The site on this DUF4019 domain-containing protein posed a mixed chemical problem. Its helices presented aromatic and aliphatic side chains among charged ones, while a neighboring strand and loop offered polar groups, so a binder had to cover greasy surface without stranding hydrogen-bonding partners.

Target sequence: MALLAAACGVKENMELAGQEVESFHSQYDKQDYPAIWRTTSREFRKVTTEKDFERLLVAIRTKLGAVKSSEQSGWQANTNNGVSTVVINTKTSFEKGDGIETFTFVKEGEGLKLLGYNINSDALIYN

Starting binder, a nanobody (VHH) of 118 residues: QVQLVETGGGLVQAGGSLRLSCATSGFTGPPLLQGWYRQAPGKERELVASIDLLDIKKYADSVKGRFTISRDNAKNTISLEMNSLKPDDTAVYYCNIIKGLGPGSGNWGQGTQVTVSS

Modelled complex:
């Protein structure tokens, strides 16, 4: 029973994480960085201010443009000391180049909050 | 493993100049933000200068006009040119890069001592 319950929880969190990635991309496309900020976890906010967060997203958006398409390329779910996290990797085509994104979410209450975001793209250098 | 190594610190007389350099390695793609911080004894670490993906630079008011941050993406280095040094600039200077957003996204060097004698 415990193994089956853990599998159901992972599947639910994976579905929620996929929805959060889609929401992130939608808000990113609209340049609605305050909306993305509202999805960040408490731990995220301890190390990043809203001003710095928005500054860095503006820079990424300027270099890469809007999302044209994106597909999940990998995932990882972990529970460590009672803290559940989900990592989603995407292969994303932007208007100005391609990149690999890594989203890290943490469970806070019934929902998932953004804990980390990384983007690796050569276009960040050359654009 | 990300590594940052600061060089160029030392002892200099007031009014003098130093150039700090930070060699970075162990990562792919450009950092989102790179910068220099300093910490004097008994004080909190403070931002000195930063440079972002768009080459927008920010400086602490206390160093504006005297210090210049620069970046060489080909060599994975950032530098801090420090002119008109004052005794109040005495501190350990740390290089910092931020590769992503959120906890664990920042990386620090070991620091280099800058001492400005009167």
């Amino acid at each position: 029973m415990a193994l089956l319950a853990a599998a159901c929880g992972v599947k639910e969190n994976m579905e929620l994480a996929g929805q959060e990635v889609e929401s992130f991309h939608s808000q990113y496309d609209k340049q609605d960085y305050p909306a993305i900020w509202r999805t960040t976890s408490r731990e995220f906010r301890k190390v990043t201010t809203e001003k710095d967060f928005e500054r860095l997203l503006v820079a990424i958006r300027t270099k890469l443009g809007a999302v044209k398409s994106s597909e999940q390329s990998g995932w990882q779910a972990n529970t460590n000391n009672g803290v559940s996290t989900v990592v989603i990797n995407t292969k994303t085509s932007f208007e100005k180049g391609d990149g690999i994104e890594t989203f890290t979410f943490v469970k806070e209450g019934e929902g998932l909050k953004l804990l980390g975001y990384n983007i690796n793209s050569d276009a960040l250098i050359y654009n | 493993q990300v590594q940052l190594v600061e060089t160029g610190g030392g002892l200099v007389q007031a009014g003098g100049s130093l150039r700090l350099s930070c060699a970075t390695s162990g990562f792919t793609g450009p950092p989102l933000l790179q910068g220099w911080y300093r910490q004097a004894p008994g004080k909190e670490r403070e931002l000195v200068a930063s440079i972002d993906l768009l080459d927008i630079k920010k400086y602490a008011d206390s160093v504006k006009g005297r210090f210049t941050i620069s970046r060489d993406n080909a060599k994975n280095t950032i530098s801090l040119e420090m002119n008109s040094l004052k005794p109040d600039d005495t501190a350990v200077y740390y290089c910092n890069i931020i590769k992503g957003l959120g906890p664990g996204s920042g990386n620090w060097g070991q620091g280099t001592q800058v001492t400005v004698s009167s």

Numbering runs sequentially along each chain rather than by an antibody scheme, and all edits refer to the binder. Every structure and outcome here was computed, and none was confirmed by experiment. The starting design served as the first running best.

## Mutant 1

The D52E/L53G/L101Q variant was predicted to bind the target far less tightly than the running best. In the binder's CDR2, Asp52 had formed a salt bridge with target Arg55, and Leu53 had rested on target Ala59 and Leu124. In CDR3, Leu101 had sat among target Phe44, Phe53, Leu56, Leu57 and Tyr117, sharing a backbone hydrogen bond with Tyr117. The mutant could not be placed reliably. Lost hydrophobic packing was a plausible cause, though no single edit could be blamed.

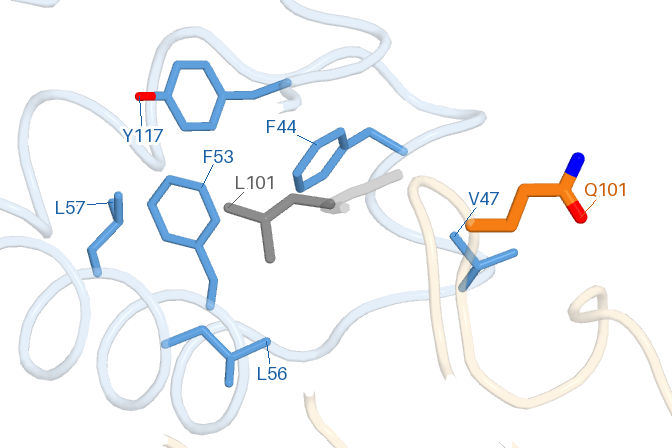
L101Q laid onto the earlier pose near target Phe44, Phe53 and Tyr117, with the old side chain gray, the new one orange and target residues blue. Each close-up shows one of several predicted models, with close polar atoms joined by dashes; the text counts only contacts that most of the models share.

## Mutant 2

Once L33F was made, the predicted interaction with the target was undermined. Leu33, in CDR1, had leaned on target Leu56, whereas phenylalanine kept no consistent contact. Binder Asp52 also lost its salt bridge to target Arg55, and binder Lys58 its packing against that arginine. The rigid ring may have fitted poorly and disturbed its neighbors.

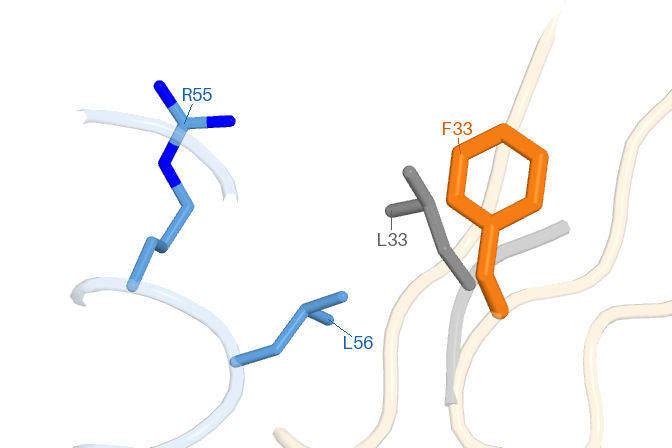
L33F beside target Arg55 and Leu56.

## Mutant 3

Of the running best and the L54M/I56P/L101F variant, the running best was by far the better predicted binder. Leu54, in CDR2, had covered target Ala59, Thr62 and Lys63, but methionine reached only Ala59. Binder Ile56 had grazed target Arg55, and proline made no lasting contact. Phe101 retained the leucine's partners, although binder Pro103 lost target Phe44 and binder Lys58 came off Arg55. A bulkier ring or a proline-constrained CDR2 might each have shifted the fit.

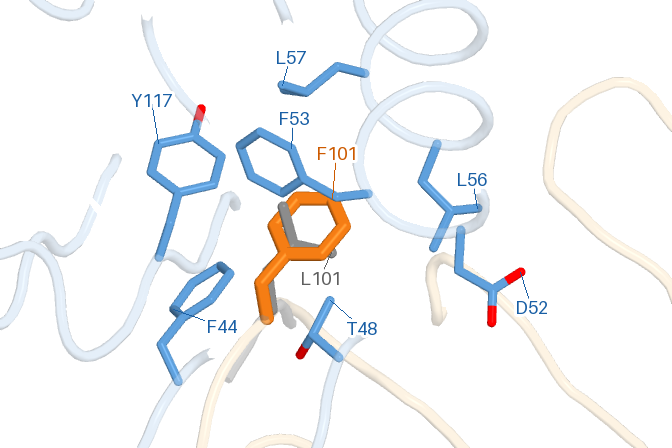
L101F among target Phe44, Phe53, Leu56, Leu57 and Tyr117.

## Mutant 4

Mutant L101S showed sharply diminished binding in the prediction. No dependable pose remained, and this time one edit was responsible. Serine could in principle still make the backbone hydrogen bond to target Tyr117, so the likely loss was leucine's nonpolar bulk against target Phe44, Phe53, Leu56 and Leu57. Burying such a side chain displaces water from a greasy surface, which a small hydroxyl group does poorly.

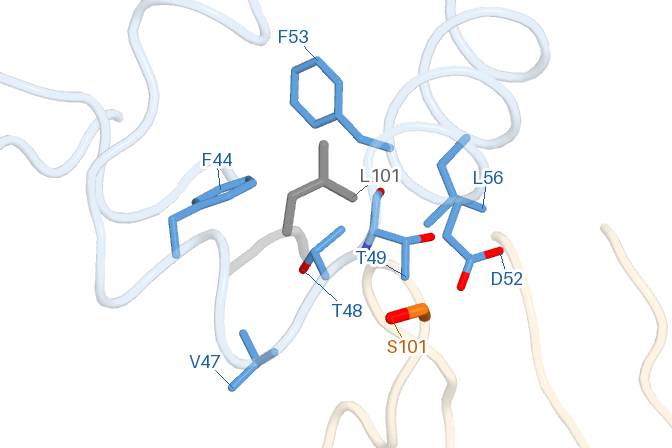
L101S laid onto the earlier pose near target Phe44, Phe53 and Leu56.

## Mutant 5

The modelled complex of the target with the K58F/G102Y/P103L variant was much weaker than with the running best. Binder Lys58 had lain against target Arg55 despite their like charges. In CDR3, Gly102 had skimmed target Phe44, Val47, Thr48 and Leu115, while Pro103 had nestled against Glu43, Phe44, Val47 and Leu115. The mutant's placement was uncertain. Replacing a glycine-proline pair may have reshaped the loop, masking any benefit from removing the charge repulsion.

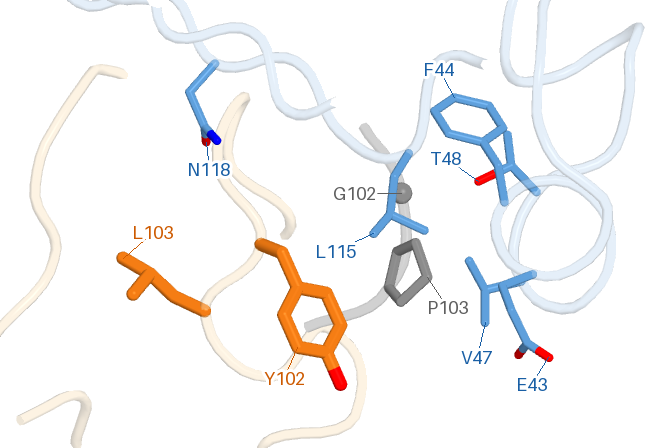
P103L and G102Y laid onto the earlier pose near target Glu43, Phe44, Val47 and Leu115.

## Mutant 6

With G29T/L33S/D52Y in place, the computed interaction was severely undermined. Gly29, in CDR1, had only brushed target Asn120, while binder Leu33 had touched target Leu56 and binder Asp52 had paired with target Arg55. No trustworthy pose emerged. Serine's short reach and tyrosine's lack of charge could both have mattered, but the edits were not separable.

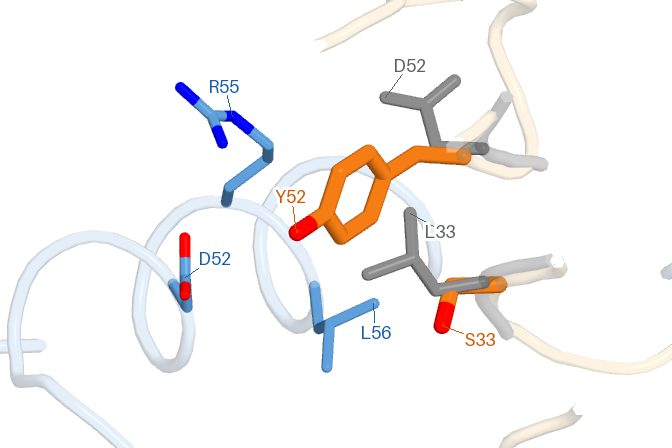
D52Y and L33S near target Asp52, Arg55 and Leu56.

## Mutant 7

Between the running best and the I56W variant, neither was clearly the better predicted binder. Tryptophan, like isoleucine, only grazed target Arg55, suggesting that this CDR2 position lay at the rim with room to spare. Binder Lys58 stopped packing against Arg55 at no evident cost. The edit was not kept.

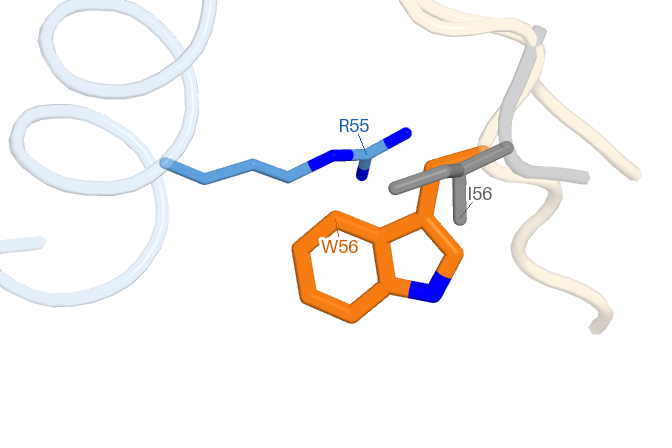
I56W beside target Arg55.

## Mutant 8

Mutant T28S/G29S/L33R showed enhanced predicted binding and became the running best. Binder Thr28 had hydrogen-bonded to target Asn120, whereas Ser28 lay only loosely near Asn120 and Asp122. Ser29, however, settled against Asn120 and hydrogen-bonded to the backbone of target Ser121, improving on glycine's glancing touch.

Binder Arg33 kept the contact with target Leu56 and added a salt bridge to the target's Asp52. Arginine's flexible hydrocarbon stem and charged tip seemed to suit this border between greasy and acidic surface, as phenylalanine had not. Its share of the gain could not be separated from that of the serines.

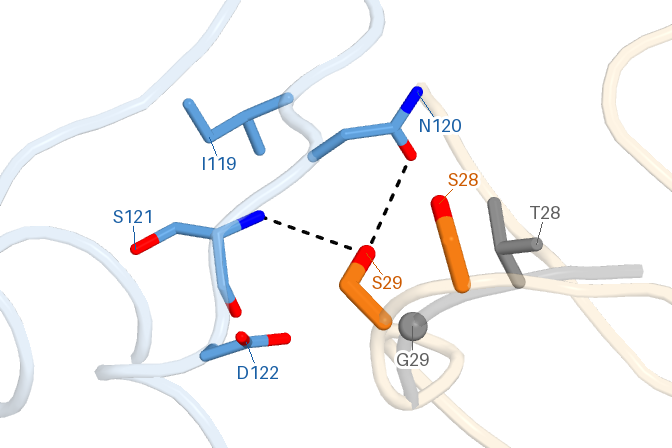
G29S and T28S near target Ile119, Asn120, Ser121 and Asp122.

## Mutant 9

The L53N variant was expected to form a much looser complex with the target than the running best did. Binder Leu53 had lain on target Ala59 and Leu124, and with asparagine no reliable pose was found. The two side chains are similar in size, so polarity was the probable cause: an amide gives up water here with little to bond to in return.

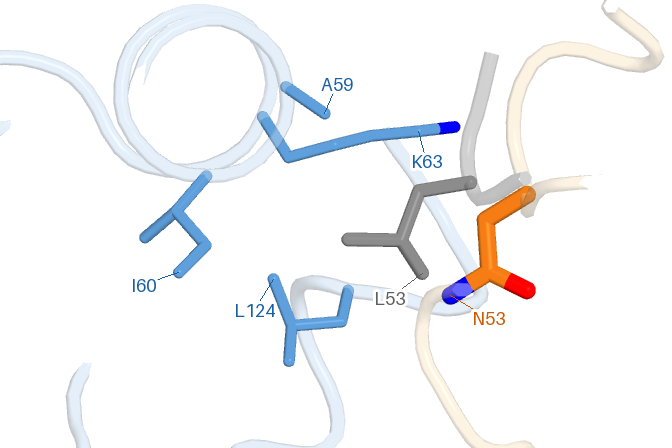
L53N laid onto the earlier pose near target Ala59, Ile60, Lys63 and Leu124.

## Mutant 10

After L32I/D52L/L53I, the modelled interaction was badly undermined, and the binder could not be positioned with confidence. Leu32, in CDR1, had rested on target Ile60, and binder Leu53 on target Ala59 and Leu124. Binder Asp52 by now made only slight contact with target Arg55. Altered branching or the lost charge might have mattered, but the earlier contacts did not reveal which edit was costly.

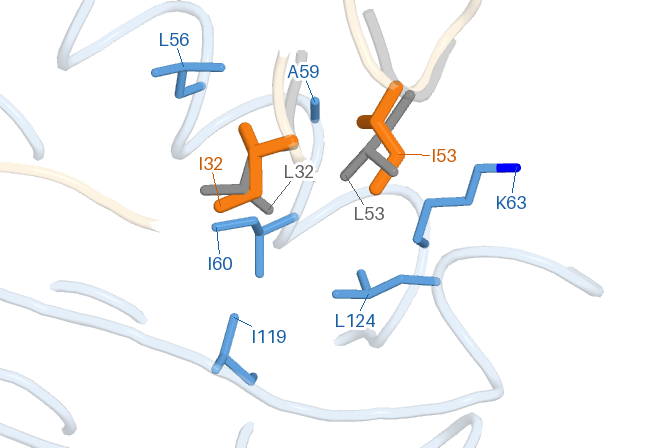
L53I and L32I near target Leu56, Ala59, Ile60 and Leu124.

## Mutant 11

Of the running best and the L32K/L54V/G102N variant, predictions strongly favored the running best. The mutant yielded no credible pose. Lysine put a charge where binder Leu32 had met target Ile60, valine shortened the side chain that had spanned target Ala59, Thr62 and Lys63, and asparagine added bulk where binder Gly102 had skirted target Phe44 and Val47. Any of these could have contributed.

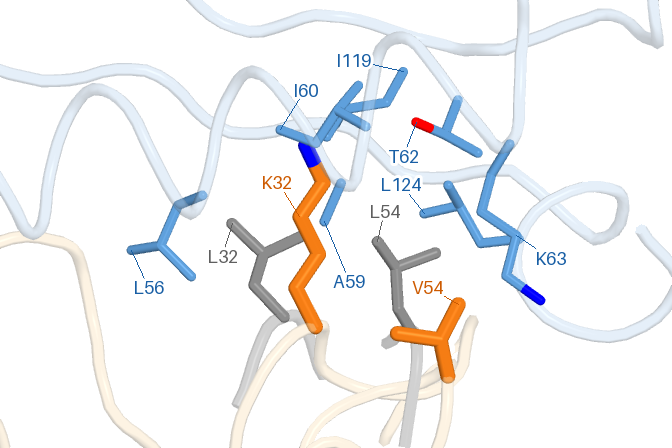
L54V and L32K laid onto the earlier pose near target Ala59, Ile60, Thr62 and Lys63.

## Mutant 12

For mutant P30T/L53I/L101I, computed binding was enhanced, and all three edits were carried forward. Pro30, in CDR1, had packed against target Leu124 and Ile125. Threonine kept that packing and added hydrogen bonds to target Asn120 and the backbone of Ser121, plus a backbone-to-backbone bond with Ile119. Unlike proline, it has both a backbone NH and a hydroxyl to offer. Binder Ser28 gained a backbone hydrogen bond to Asn120, while Ser29 gave up its packing and hydrogen bond.

Binder Ile53 kept target Ala59, traded Leu124 for Ile60, and hydrogen-bonded through its backbone to Lys63. L53I had also been in mutant 10, so it was tolerated in at least this setting. Ile101 stayed on target Phe44, Phe53, Leu56 and Leu57 and kept the backbone bond to Tyr117, though not the packing against it. The new CDR1 bonds offered an attractive explanation, but no variant isolated them.

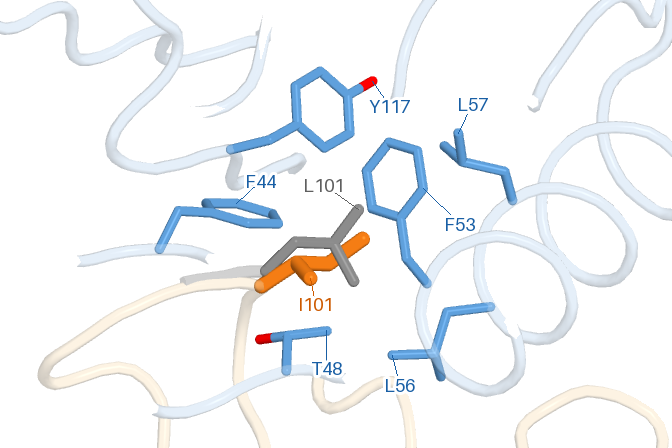
L101I among target Phe44, Phe53, Leu56, Leu57 and Tyr117.

## Mutant 13

The K99I variant was predicted to bind more tightly than the running best, and replaced it. Both lysine and isoleucine at this CDR3 position made only marginal contact with target Asn118, so local contacts did not explain the gain. Binder Ile53 newly packed against target Lys63, hinting at an indirect adjustment of the loops.

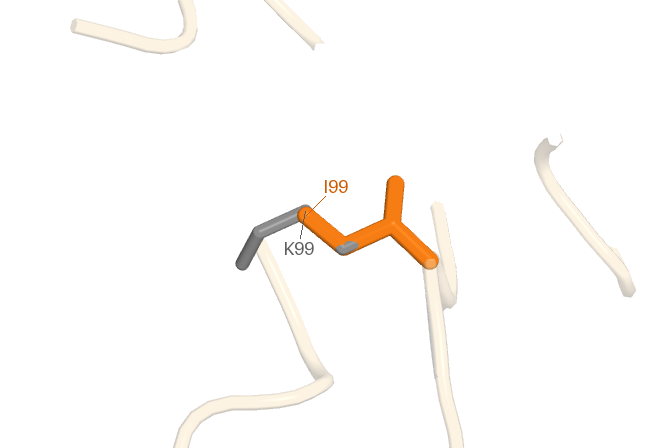
K99I, with no target residue close enough to be drawn.

## Mutant 14

Once S29L/R33G/I53H was made, the predicted interaction was greatly undermined, leaving no convincing pose. Binder Ser29 had only skimmed target Asn118, Ile119 and Asn120. Glycine removed the side chain that had paired binder Arg33 with target Asp52, and histidine put a polar ring where binder Ile53 had met target Ala59, Ile60 and Lys63. The result was consistent with a need for aliphatic character at position 53, without proving it.

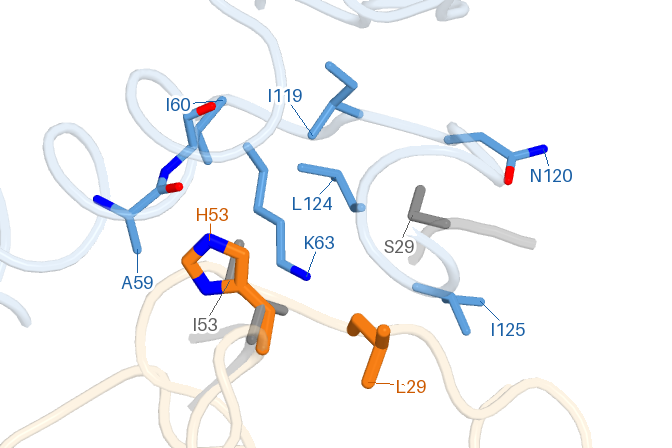
I53H and S29L laid onto the earlier pose near target Ala59, Ile60, Lys63 and Asn120.

## Mutant 15

Of the running best and the T30Y/I53W/P103V variant, the former was much the better binder in the prediction. The mutant's pose was unresolved. Large rings replaced binder Thr30, which had hydrogen-bonded along target Ile119 to Ser121, and binder Ile53, which had fitted against target Ala59, Ile60 and Lys63. Valine removed the proline ring from target Phe44 and Val47. Crowding or a changed CDR3 shape were plausible causes.

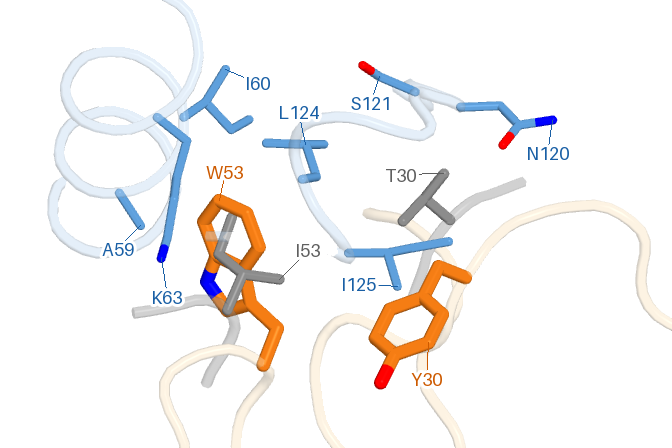
I53W and T30Y near target Ala59, Ile60, Lys63, Asn120 and Leu124.

## What this target wants

The overall best was mutant 13, carrying T28S/G29S/P30T/L33R/L53I/K99I/L101I. It was predicted to bind far better than the start, with a confidently modelled interface.

Final sequence: QVQLVETGGGLVQAGGSLRLSCATSGFSSTPLRQGWYRQAPGKERELVASIDILDIKKYADSVKGRFTISRDNAKNTISLEMNSLKPDDTAVYYCNIIIGIGPGSGNWGQGTQVTVSS

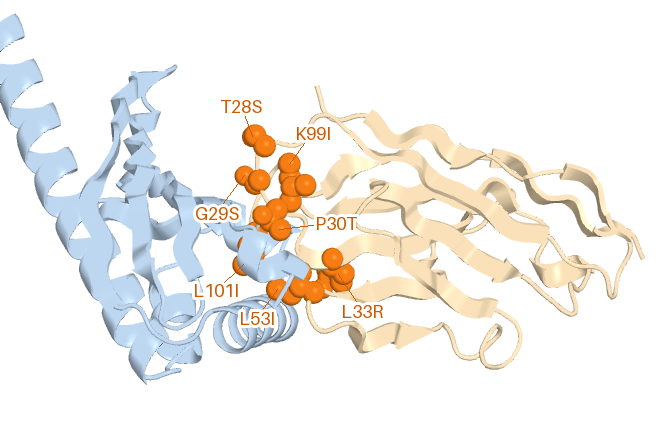
The whole final complex, with the target pale blue, the binder pale orange and side chains that differ from the start as orange spheres.

The predictions favored leucine or isoleucine at two binder positions: 101, against target Phe44, Phe53 and Leu56 with a backbone bond to Tyr117, and 53, against target Ala59 and Ile60. These were the best-supported requirements, since a lone polar edit at either was very costly. Binder Leu32 on target Ile60, Leu54 on target Ala59, Thr62 and Lys63, and Pro103 on target Phe44 and Val47 extended the packing, though none was edited alone. Framework Asn73 also touched target Ile125.

Around that core, the favored designs placed small hydroxyl-bearing residues at binder positions 28 to 30, with Thr30 bonding to target Ile119, Asn120 and Ser121, and Arg33 opposite target Asp52. Isoleucine was preferred to lysine at position 99, while position 56 tolerated bulk. The predictions argued against polar residues at 53 or 101 and phenylalanine at 33. More tentatively, because those edits came in groups, they also disfavored aromatic rings at 30, 53 or 101 and replacing the Gly102-Pro103 pair.